# Mutating a nanobody against an anti-sigma factor antagonist

The target is an anti-sigma factor antagonist from Actinomycetota.

Target sequence: MTLELKEAEYNSCLVISIFGEVDMGSSPQLRTKIIRSVNEGHVNLILDLTSVDFLDSAGLGTIIGALRRVRSQNGDLLLVCPEERIQSIFMLCDLDKVFKFYLTSNEAVDAYKGINSL

Starting nanobody (both chains are numbered sequentially): QVQLVESGGGLVQAGGSLRLSCAASGSISNILLKGWYRQAPGKERELVAAINIDGIIAYADSVKGRFTISRDNAKNTVYLQMNSLKPEDTAVYYCNFRTPTRSGGFYWSERYWGKGTPVTVSS

Predicted starting complex, target first:
């Protein structure tokens, strides 16, 4: 299949690393992983898009739905998105102000540590 | 200091056409998106059309099939061909360029805006 997901758990957050294409065919797998993670109590998420090759409107919709889901649980969702091509897809849909973006997962994890250390 | 300058607006009868142009007065590196927004009196500024670095285009549903965005990357210029104009297209049209940058705790985009060009479509 065109999508692989890996996770890394930290005290402050969960990183879901996404590999491949996020589209109509693959986005249900991502949605299911996010729903399960939130049900397990992970409400501070990082989606790492570093290895995403393709992202369409269905994929964007899944990521927006994830943000809404964690925010309903008083959590947040941060994006790791170093690739300018993928960044520009978010800009096309005027989503570049909706999400918080980071270059690396370490920077995104640190953002949650700063919040939790207050 | 870089400025975005729009041109091509004006008064036109319904069913007519206008071509908007926008150019940067200086050098802007690493532009990820070029676009057009519009704002009618009493309404929020809304996306009309945008084109990204890969040439992928998004249009607002209300303008699909009537408006065409194009660009000249060598000149950092973006155009909007507006055909079959309707009175509801009356607005101030703004050019927008977006570049990656860091701002506070966020890393994503700096937005450059033109001053706007008014378009009035009479019935």
């Amino acid at each position: 299949m065109t999508l692989e997901l890996k996770e890394a758990e930290y005290n402050s957050c969960l990183v879901i690393s996404i590999f491949g294409e996020v589209d109509m065919g693959s986005s249900p797998q991502l949605r299911t992983k996010i729903i399960r993670s939130v049900n397990e109590g992970h409400v501070n998420l990082i989606l790492d898009l570093t290895s995403v090759d393709f992202l369409d409107s269905a994929g964007l919709g899944t990521i927006i739905g994830a943000l809404r889901r964690v925010r309903s649980q008083n959590g947040d969702l941060l994006l790791v998105c170093p690739e300018e091509r993928i960044q520009s897809i978010f800009m096309l849909c005027d989503l570049d102000k909706v999400f918080k973006f980071y270059l690396t997962s370490n920077e995104a994890v640190d953002a949650y540590k700063g919040i939790n250390s207050l | 200091q870089v400025q975005l300058v729009e041109s091509g607006g004006g008064l036109v009868q319904a069913g007519g056409s206008l071509r908007l142009s926008c150019a940067a007065s200086g050098s802007i590196s690493n532009i990820l998106l070029k676009g057009w927004y519009r704002q009618a009196p009493g309404k929020e500024r809304e996306l009309v059309a945008a084109i990204n670095i890969d040439g992928i285009i998004a249009y607002a549903d209300s303008v699909k099939g009537r408006f065409t965005i194009s660009r000249d990357n060598a000149k950092n210029t973006v155009y909007l061909q507006m055909n079959s104009l309707k009175p509801e297209d009356t607005a101030v049209y703004y050019c927008n360029f977006r570049t990656p940058t860091r701002s506070g705790g966020f890393y994503w985009s700096e937005r450059y805006w033109g001053k706007g060009t008014p378009v009035t479509v009479s019935s």

Every structure and binding outcome here is a model's prediction, not a measurement.

## R to L at position 98

Q: If the binder carried R to L at position 98, would its binding get stronger?

A: No, predicted binding weakens sharply against the starting design, our first reference. In CDR3, R98 forms salt bridges with target D94 and D96 and hydrogen-bonds to the backbone of target M91. Leucine can do neither, which may be why the model cannot place this mutant confidently.

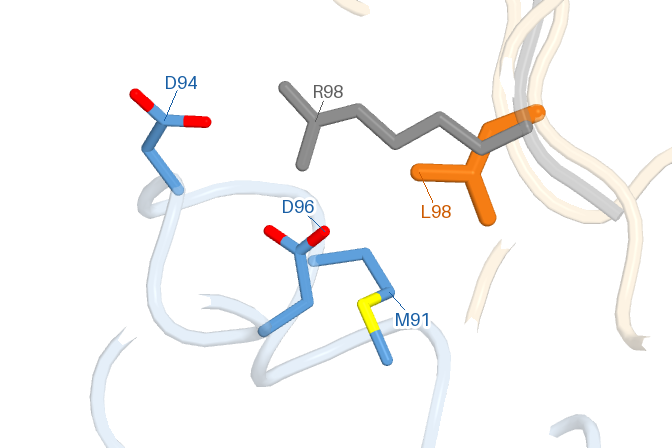
R to L at position 98 near target M91, D94 and D96, with the old side chain gray, the new one orange and target residues blue. The close-ups each come from a single predicted structure, whose polar contacts are dashed; some don't hold up in repeat predictions, and the text doesn't count them.

## D to Y at position 54

Q: Quick sanity check on D to Y at position 54: gain, loss, or wash?

A: A large predicted loss. D54 in CDR2 rests against target R85, and the mutant has no reliable pose. Trading a small acid for a bulky, neutral ring probably suits that positive neighbor poorly.

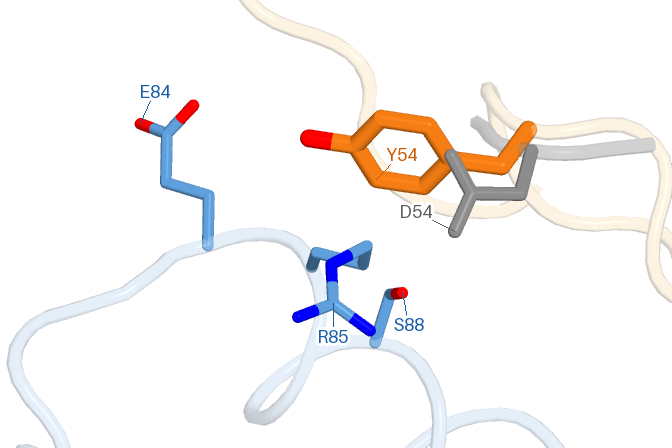
D to Y at position 54, with target E84, R85 and S88.

## L to W at position 33, D to Y at 54, G to L at 105, Y to M at 107

Q: Is binding preserved, improved, or reduced following these four mutations?

A: Greatly reduced, the model predicts, with no dependable pose. In the reference, binder L33 packs against target M91 and L92, G105 grazes target Y102, and Y107 lies on target Q87, F101 and L103. Tyrosine at 54 is already costly alone, so the other mutations cannot be judged.

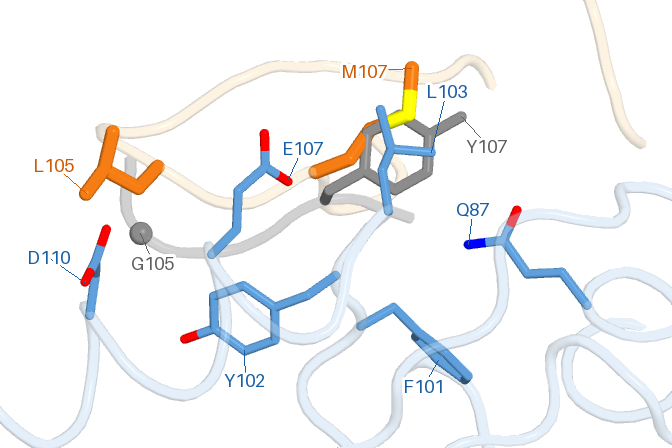
Y to M at position 107 and G to L at 105, with target Q87, F101, Y102, L103 and E107.

## L to M at position 32

Q: Would L to M at position 32 strengthen binding?

A: No, it is predicted to weaken it. L32 in CDR1 touches target E84, Q87 and M91, while methionine keeps only E84, and other contacts shuffle. Branched leucine may fill this spot better than a slender, flexible chain.

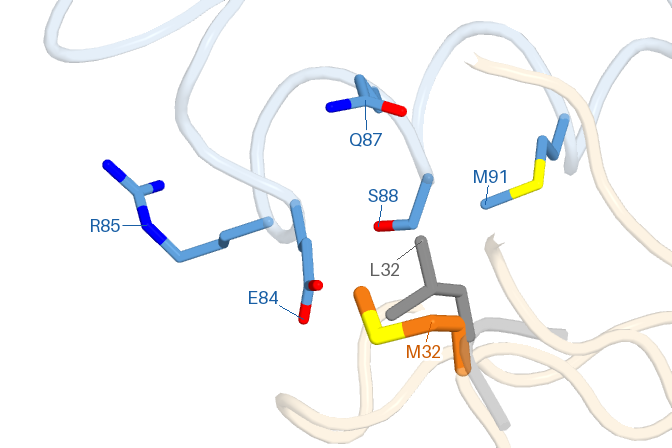
L to M at position 32, with target E84, Q87 and M91.

## F to N at position 106

Q: Gain, loss, or wash for F to N at position 106?

A: A predicted loss. F106 in CDR3 leans on target K100, whereas asparagine finds no steady partner, perhaps because it is too short. The loop makes new contacts elsewhere, but binder Y107 loses its backbone hydrogen bond with target F101, and binder R102 its salt bridge with target E107.

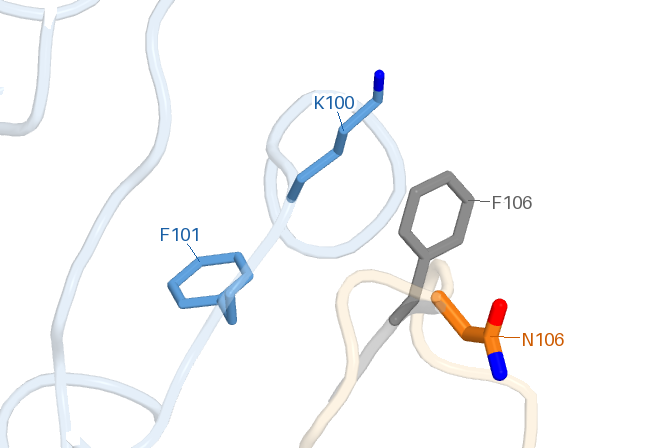
F to N at position 106, with target K100 and F101.

## S to E at position 109

Q: Does S to E at position 109 preserve, improve, or reduce binding?

A: It reduces predicted binding severely, leaving the pose uncertain. S109 in CDR3 hydrogen-bonds to target D96. Glutamate would replace that small donor with a longer, negative side chain, which the aspartate likely repels.

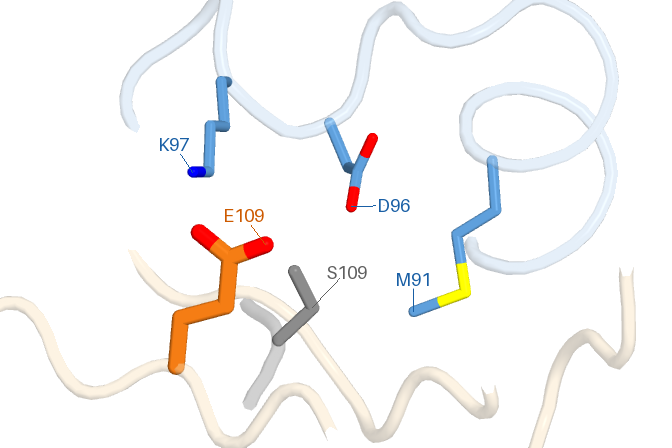
S to E at position 109, laid onto the reference pose, with target M91, D96 and K97.

## D to E at position 54

Q: If the binder carried D to E at position 54, would it bind more tightly?

A: No, predicted binding stays about the same. Glutamate keeps the contact with target R85 and adds a salt bridge to it, while binder R98 stops packing against target D96. Either acid seems to suit this site, and the reference keeps D54.

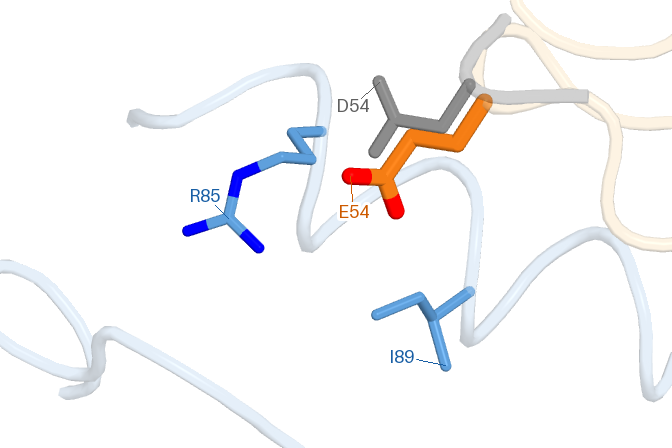
D to E at position 54, with target R85 and I89.

## L to W at position 32, D to G at 54, R to H at 102, R to K at 111

Q: Quick check on this set of four: gain, loss, or wash?

A: A heavy predicted loss, with no trustworthy pose. Tryptophan may crowd the space binder L32 fills, and glycine removes the acid beside target R85. Binder R102 and R111 also change, altering the partners of target E107 and of target D94 and D96, respectively. No single mutation can be blamed.

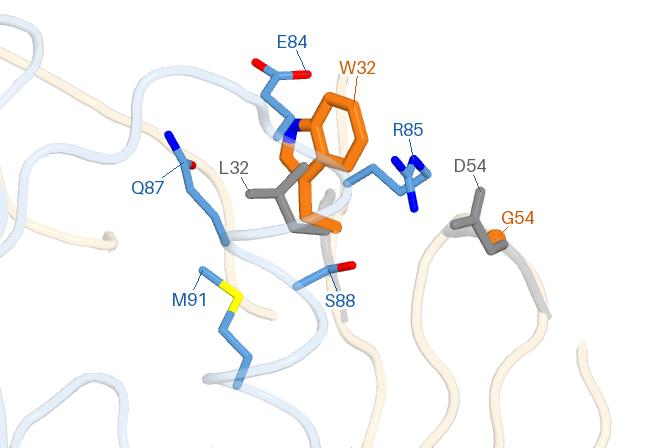
L to W at position 32 and D to G at 54, laid onto the reference pose, with target E84, R85, Q87 and M91.

## N to K at position 52

Q: Is binding preserved, improved, or reduced following N to K at position 52?

A: Sharply reduced in the prediction, and the model settles on no clear pose. N52 in CDR2 hydrogen-bonds to target S88 and nestles against target L92. A long, charged lysine plausibly fits poorly where a compact amide meets this helix.

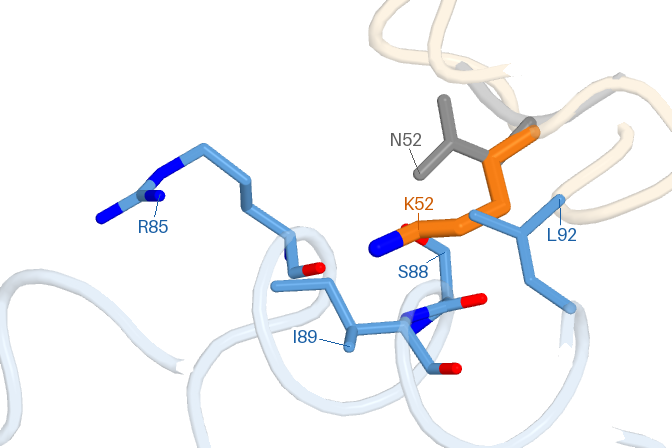
N to K at position 52, laid onto the reference pose, with target R85, S88 and L92.

## L to E at position 32, N to L at 52, I to V at 57, G to P at 105

Q: With these four mutations, would binding get stronger?

A: No, it is predicted to be far weaker, with no convincing pose. Glutamate at 32 would bring an acid near target E84, leucine at 52 cannot hydrogen-bond to target S88, and proline stiffens CDR3. Binder I57 has no steady contact to lose. The individual effects cannot be separated.

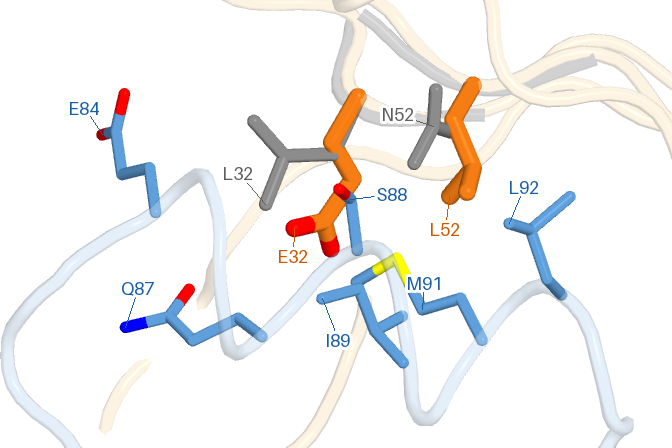
N to L at position 52 and L to E at 32, laid onto the reference pose, with target E84, S88, M91 and L92.

## R to Q at position 111

Q: R to Q at position 111: gain, loss, or wash?

A: A predicted gain, and this mutant becomes the reference. R111 in CDR3 forms salt bridges with target D94 and D96 but also presses against the positive target K97. Glutamine only brushes D96 and K97. Relief of that repulsion may outweigh the lost bridges, though the contacts hardly show a gain: binder Y37 and R98 also lose hydrogen bonds, and F106 leaves target K100.

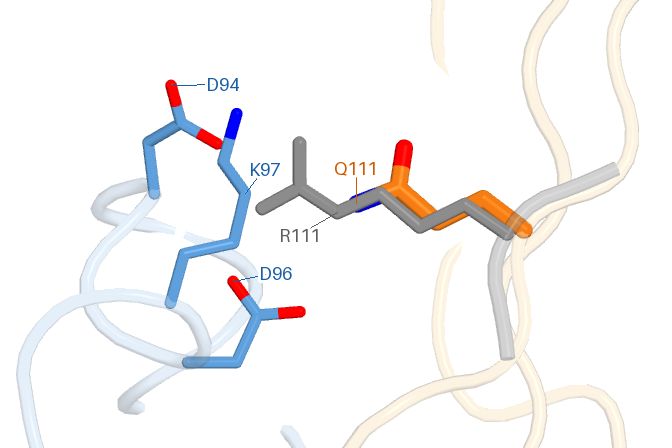
R to Q at position 111, with target D94, D96 and K97.

## F to R at position 106

Q: Is binding preserved, improved, or reduced by F to R at position 106?

A: Improved, according to the model, so R106 joins Q111 in the reference. F106 now touches only target Y102, while arginine spans both Y102 and K100. Given the loss with asparagine, reach seems to matter more here than an aromatic ring.

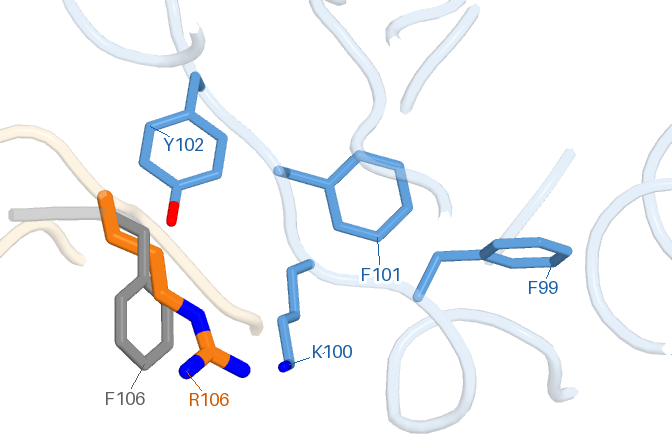
F to R at position 106, with target K100 and Y102.

## R to K at position 98

Q: If the binder carried R to K at position 98, would binding strengthen?

A: No, predicted binding weakens. Lysine keeps arginine's packing against target M91 and its salt bridges with target D94 and D96, and also packs against D96. The contacts do not explain the drop.

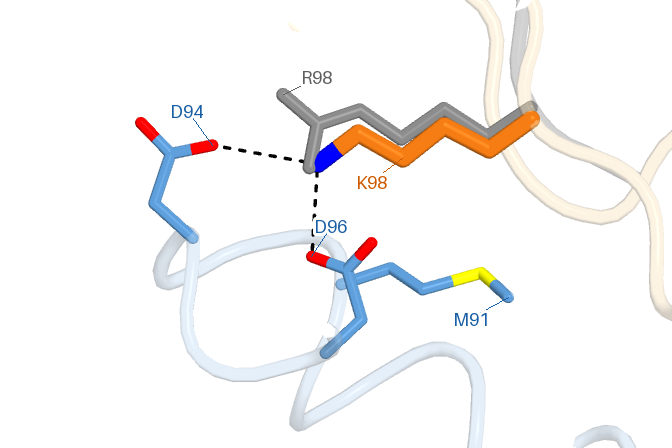
R to K at position 98, with target M91, D94 and D96.

## N to H at position 30, L to S at 32, A to W at 58, G to H at 105

Q: Sanity check on these four together: gain, loss, or wash?

A: A large predicted loss. Binder H30 drops the hydrogen bond to target E84, and S32 keeps only target M91 from leucine's wider footprint. Binder I53 and D54 also leave target R85. W58 adds contact with target S88, and H105 hydrogen-bonds to target E107, but these apparently cannot offset the weaker hold around E84 and R85. Which mutation matters most is unclear.

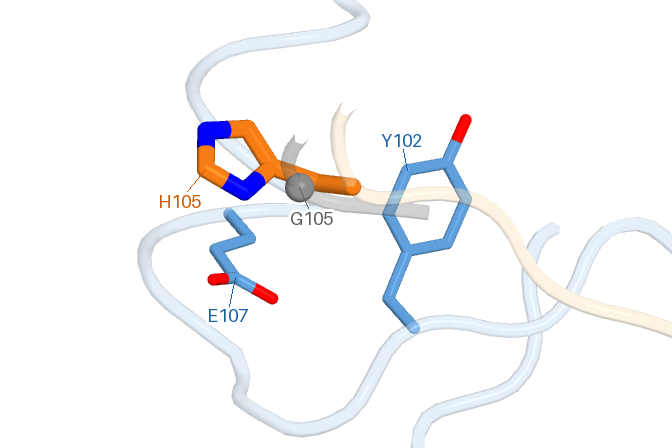
G to H at position 105, with target Y102 and E107.

## L to V at position 33, R to K at 98, Y to F at 107, S to T at 109

Q: Is binding preserved, improved, or reduced following this group of four?

A: Improved in the prediction, and all four enter the reference. Binder V33 adds target S88 to its contacts with M91 and L92. K98 hydrogen-bonds to the backbone of target M91 and bridges to D94, though no longer to D96. T109 keeps the hydrogen bond to target D96 and adds packing against M91.

Binder F107 gives up tyrosine's hydrogen bonds to target C81 and Q87 but retains most of its packing and the backbone bond with target F101. Elsewhere, binder Y37 regains its hydrogen bond to target D94, and G105 pairs with the backbone of target L103. No mutation earns the credit alone, and since K98 by itself is unfavorable, its companions probably compensate for it or change its fit.

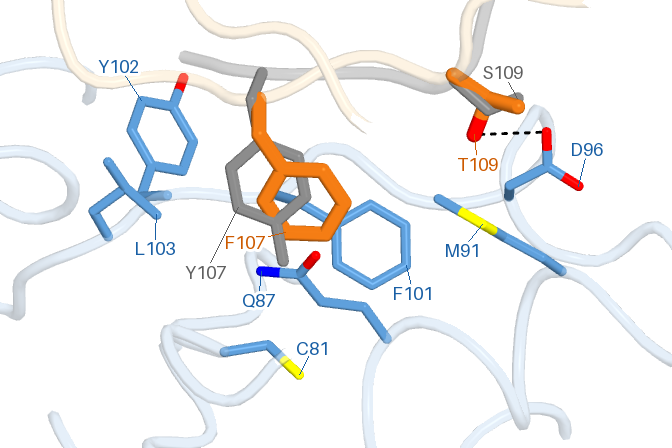
Y to F at position 107 and S to T at 109, with target C81, Q87, M91, D96 and F101.

## I to Y at position 56

Q: Would I to Y at position 56 make binding stronger?

A: No, the model expects about the same binding. I56 in CDR2 touches target L92, while tyrosine meets target F54 instead. One hydrophobic contact seems to replace another, and the reference keeps I56.

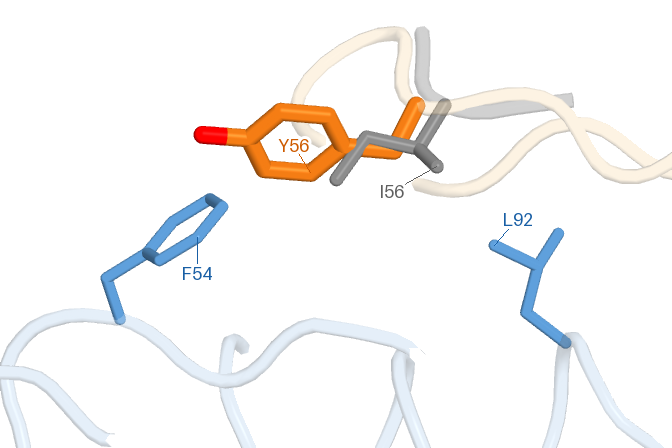
I to Y at position 56, with target F54 and L92.

## I to N at position 53

Q: Gain, loss, or wash for I to N at position 53?

A: A predicted wash, so I53 stays. Isoleucine rests on target R85, and asparagine has no lasting contact. Meanwhile, binder N52 takes over from A58 in touching target L92. The packing at 53 appears dispensable.

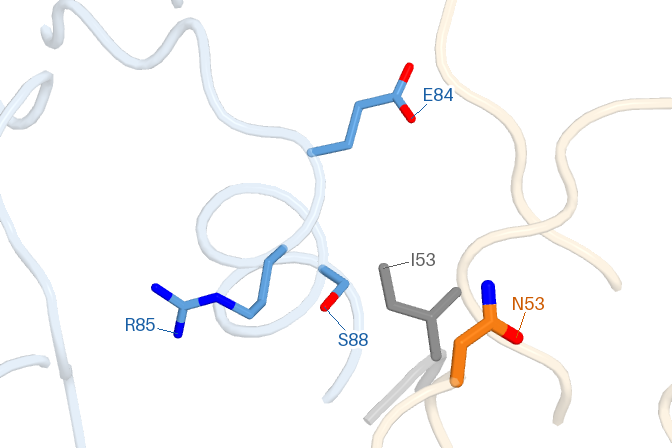
I to N at position 53, with target E84, R85 and S88.

## The final design

The best design carries V33, K98, R106, F107, T109 and Q111. Its interface is confidently modelled, and its predicted binding is far better than the starting design's.

Final sequence: QVQLVESGGGLVQAGGSLRLSCAASGSISNILVKGWYRQAPGKERELVAAINIDGIIAYADSVKGRFTISRDNAKNTVYLQMNSLKPEDTAVYYCNFKTPTRSGGRFWTEQYWGKGTPVTVSS

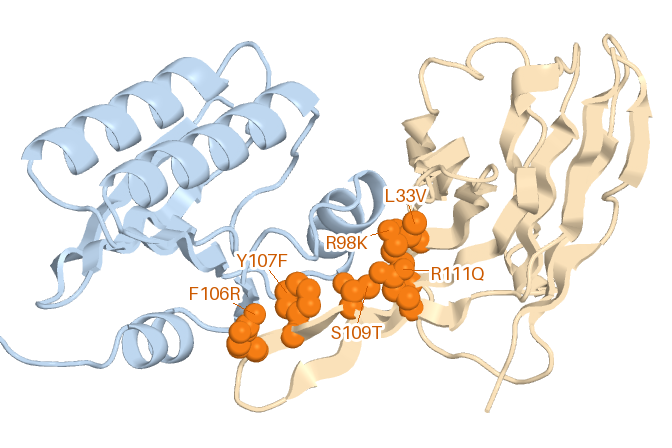
The final complex, with the target pale blue, the binder pale orange and the mutated side chains as orange spheres.

## What this target wants

Along the target helix from E84 to L92, the predictions favor compact side chains. Binder L32 and V33 supply hydrophobic packing, N30 and N52 hydrogen-bond to target E84 and S88, and an acid at 54 faces target R85. Binder positions 53 and 56 look more forgiving.

Around target D94 and D96, they favor a positive residue at binder 98, a small hydroxyl at 109, and neutral glutamine at 111 beside target K97. Along the target strand near F101, they favor a long side chain at binder 106. The best design also keeps a ring at 107, whose backbone pairs with that strand.

The predictions argue against leucine at binder 98, glutamate at 109, lysine at 52, tyrosine at 54, methionine at 32 and asparagine at 106. Lysine at 98 is supported only alongside its companion mutations.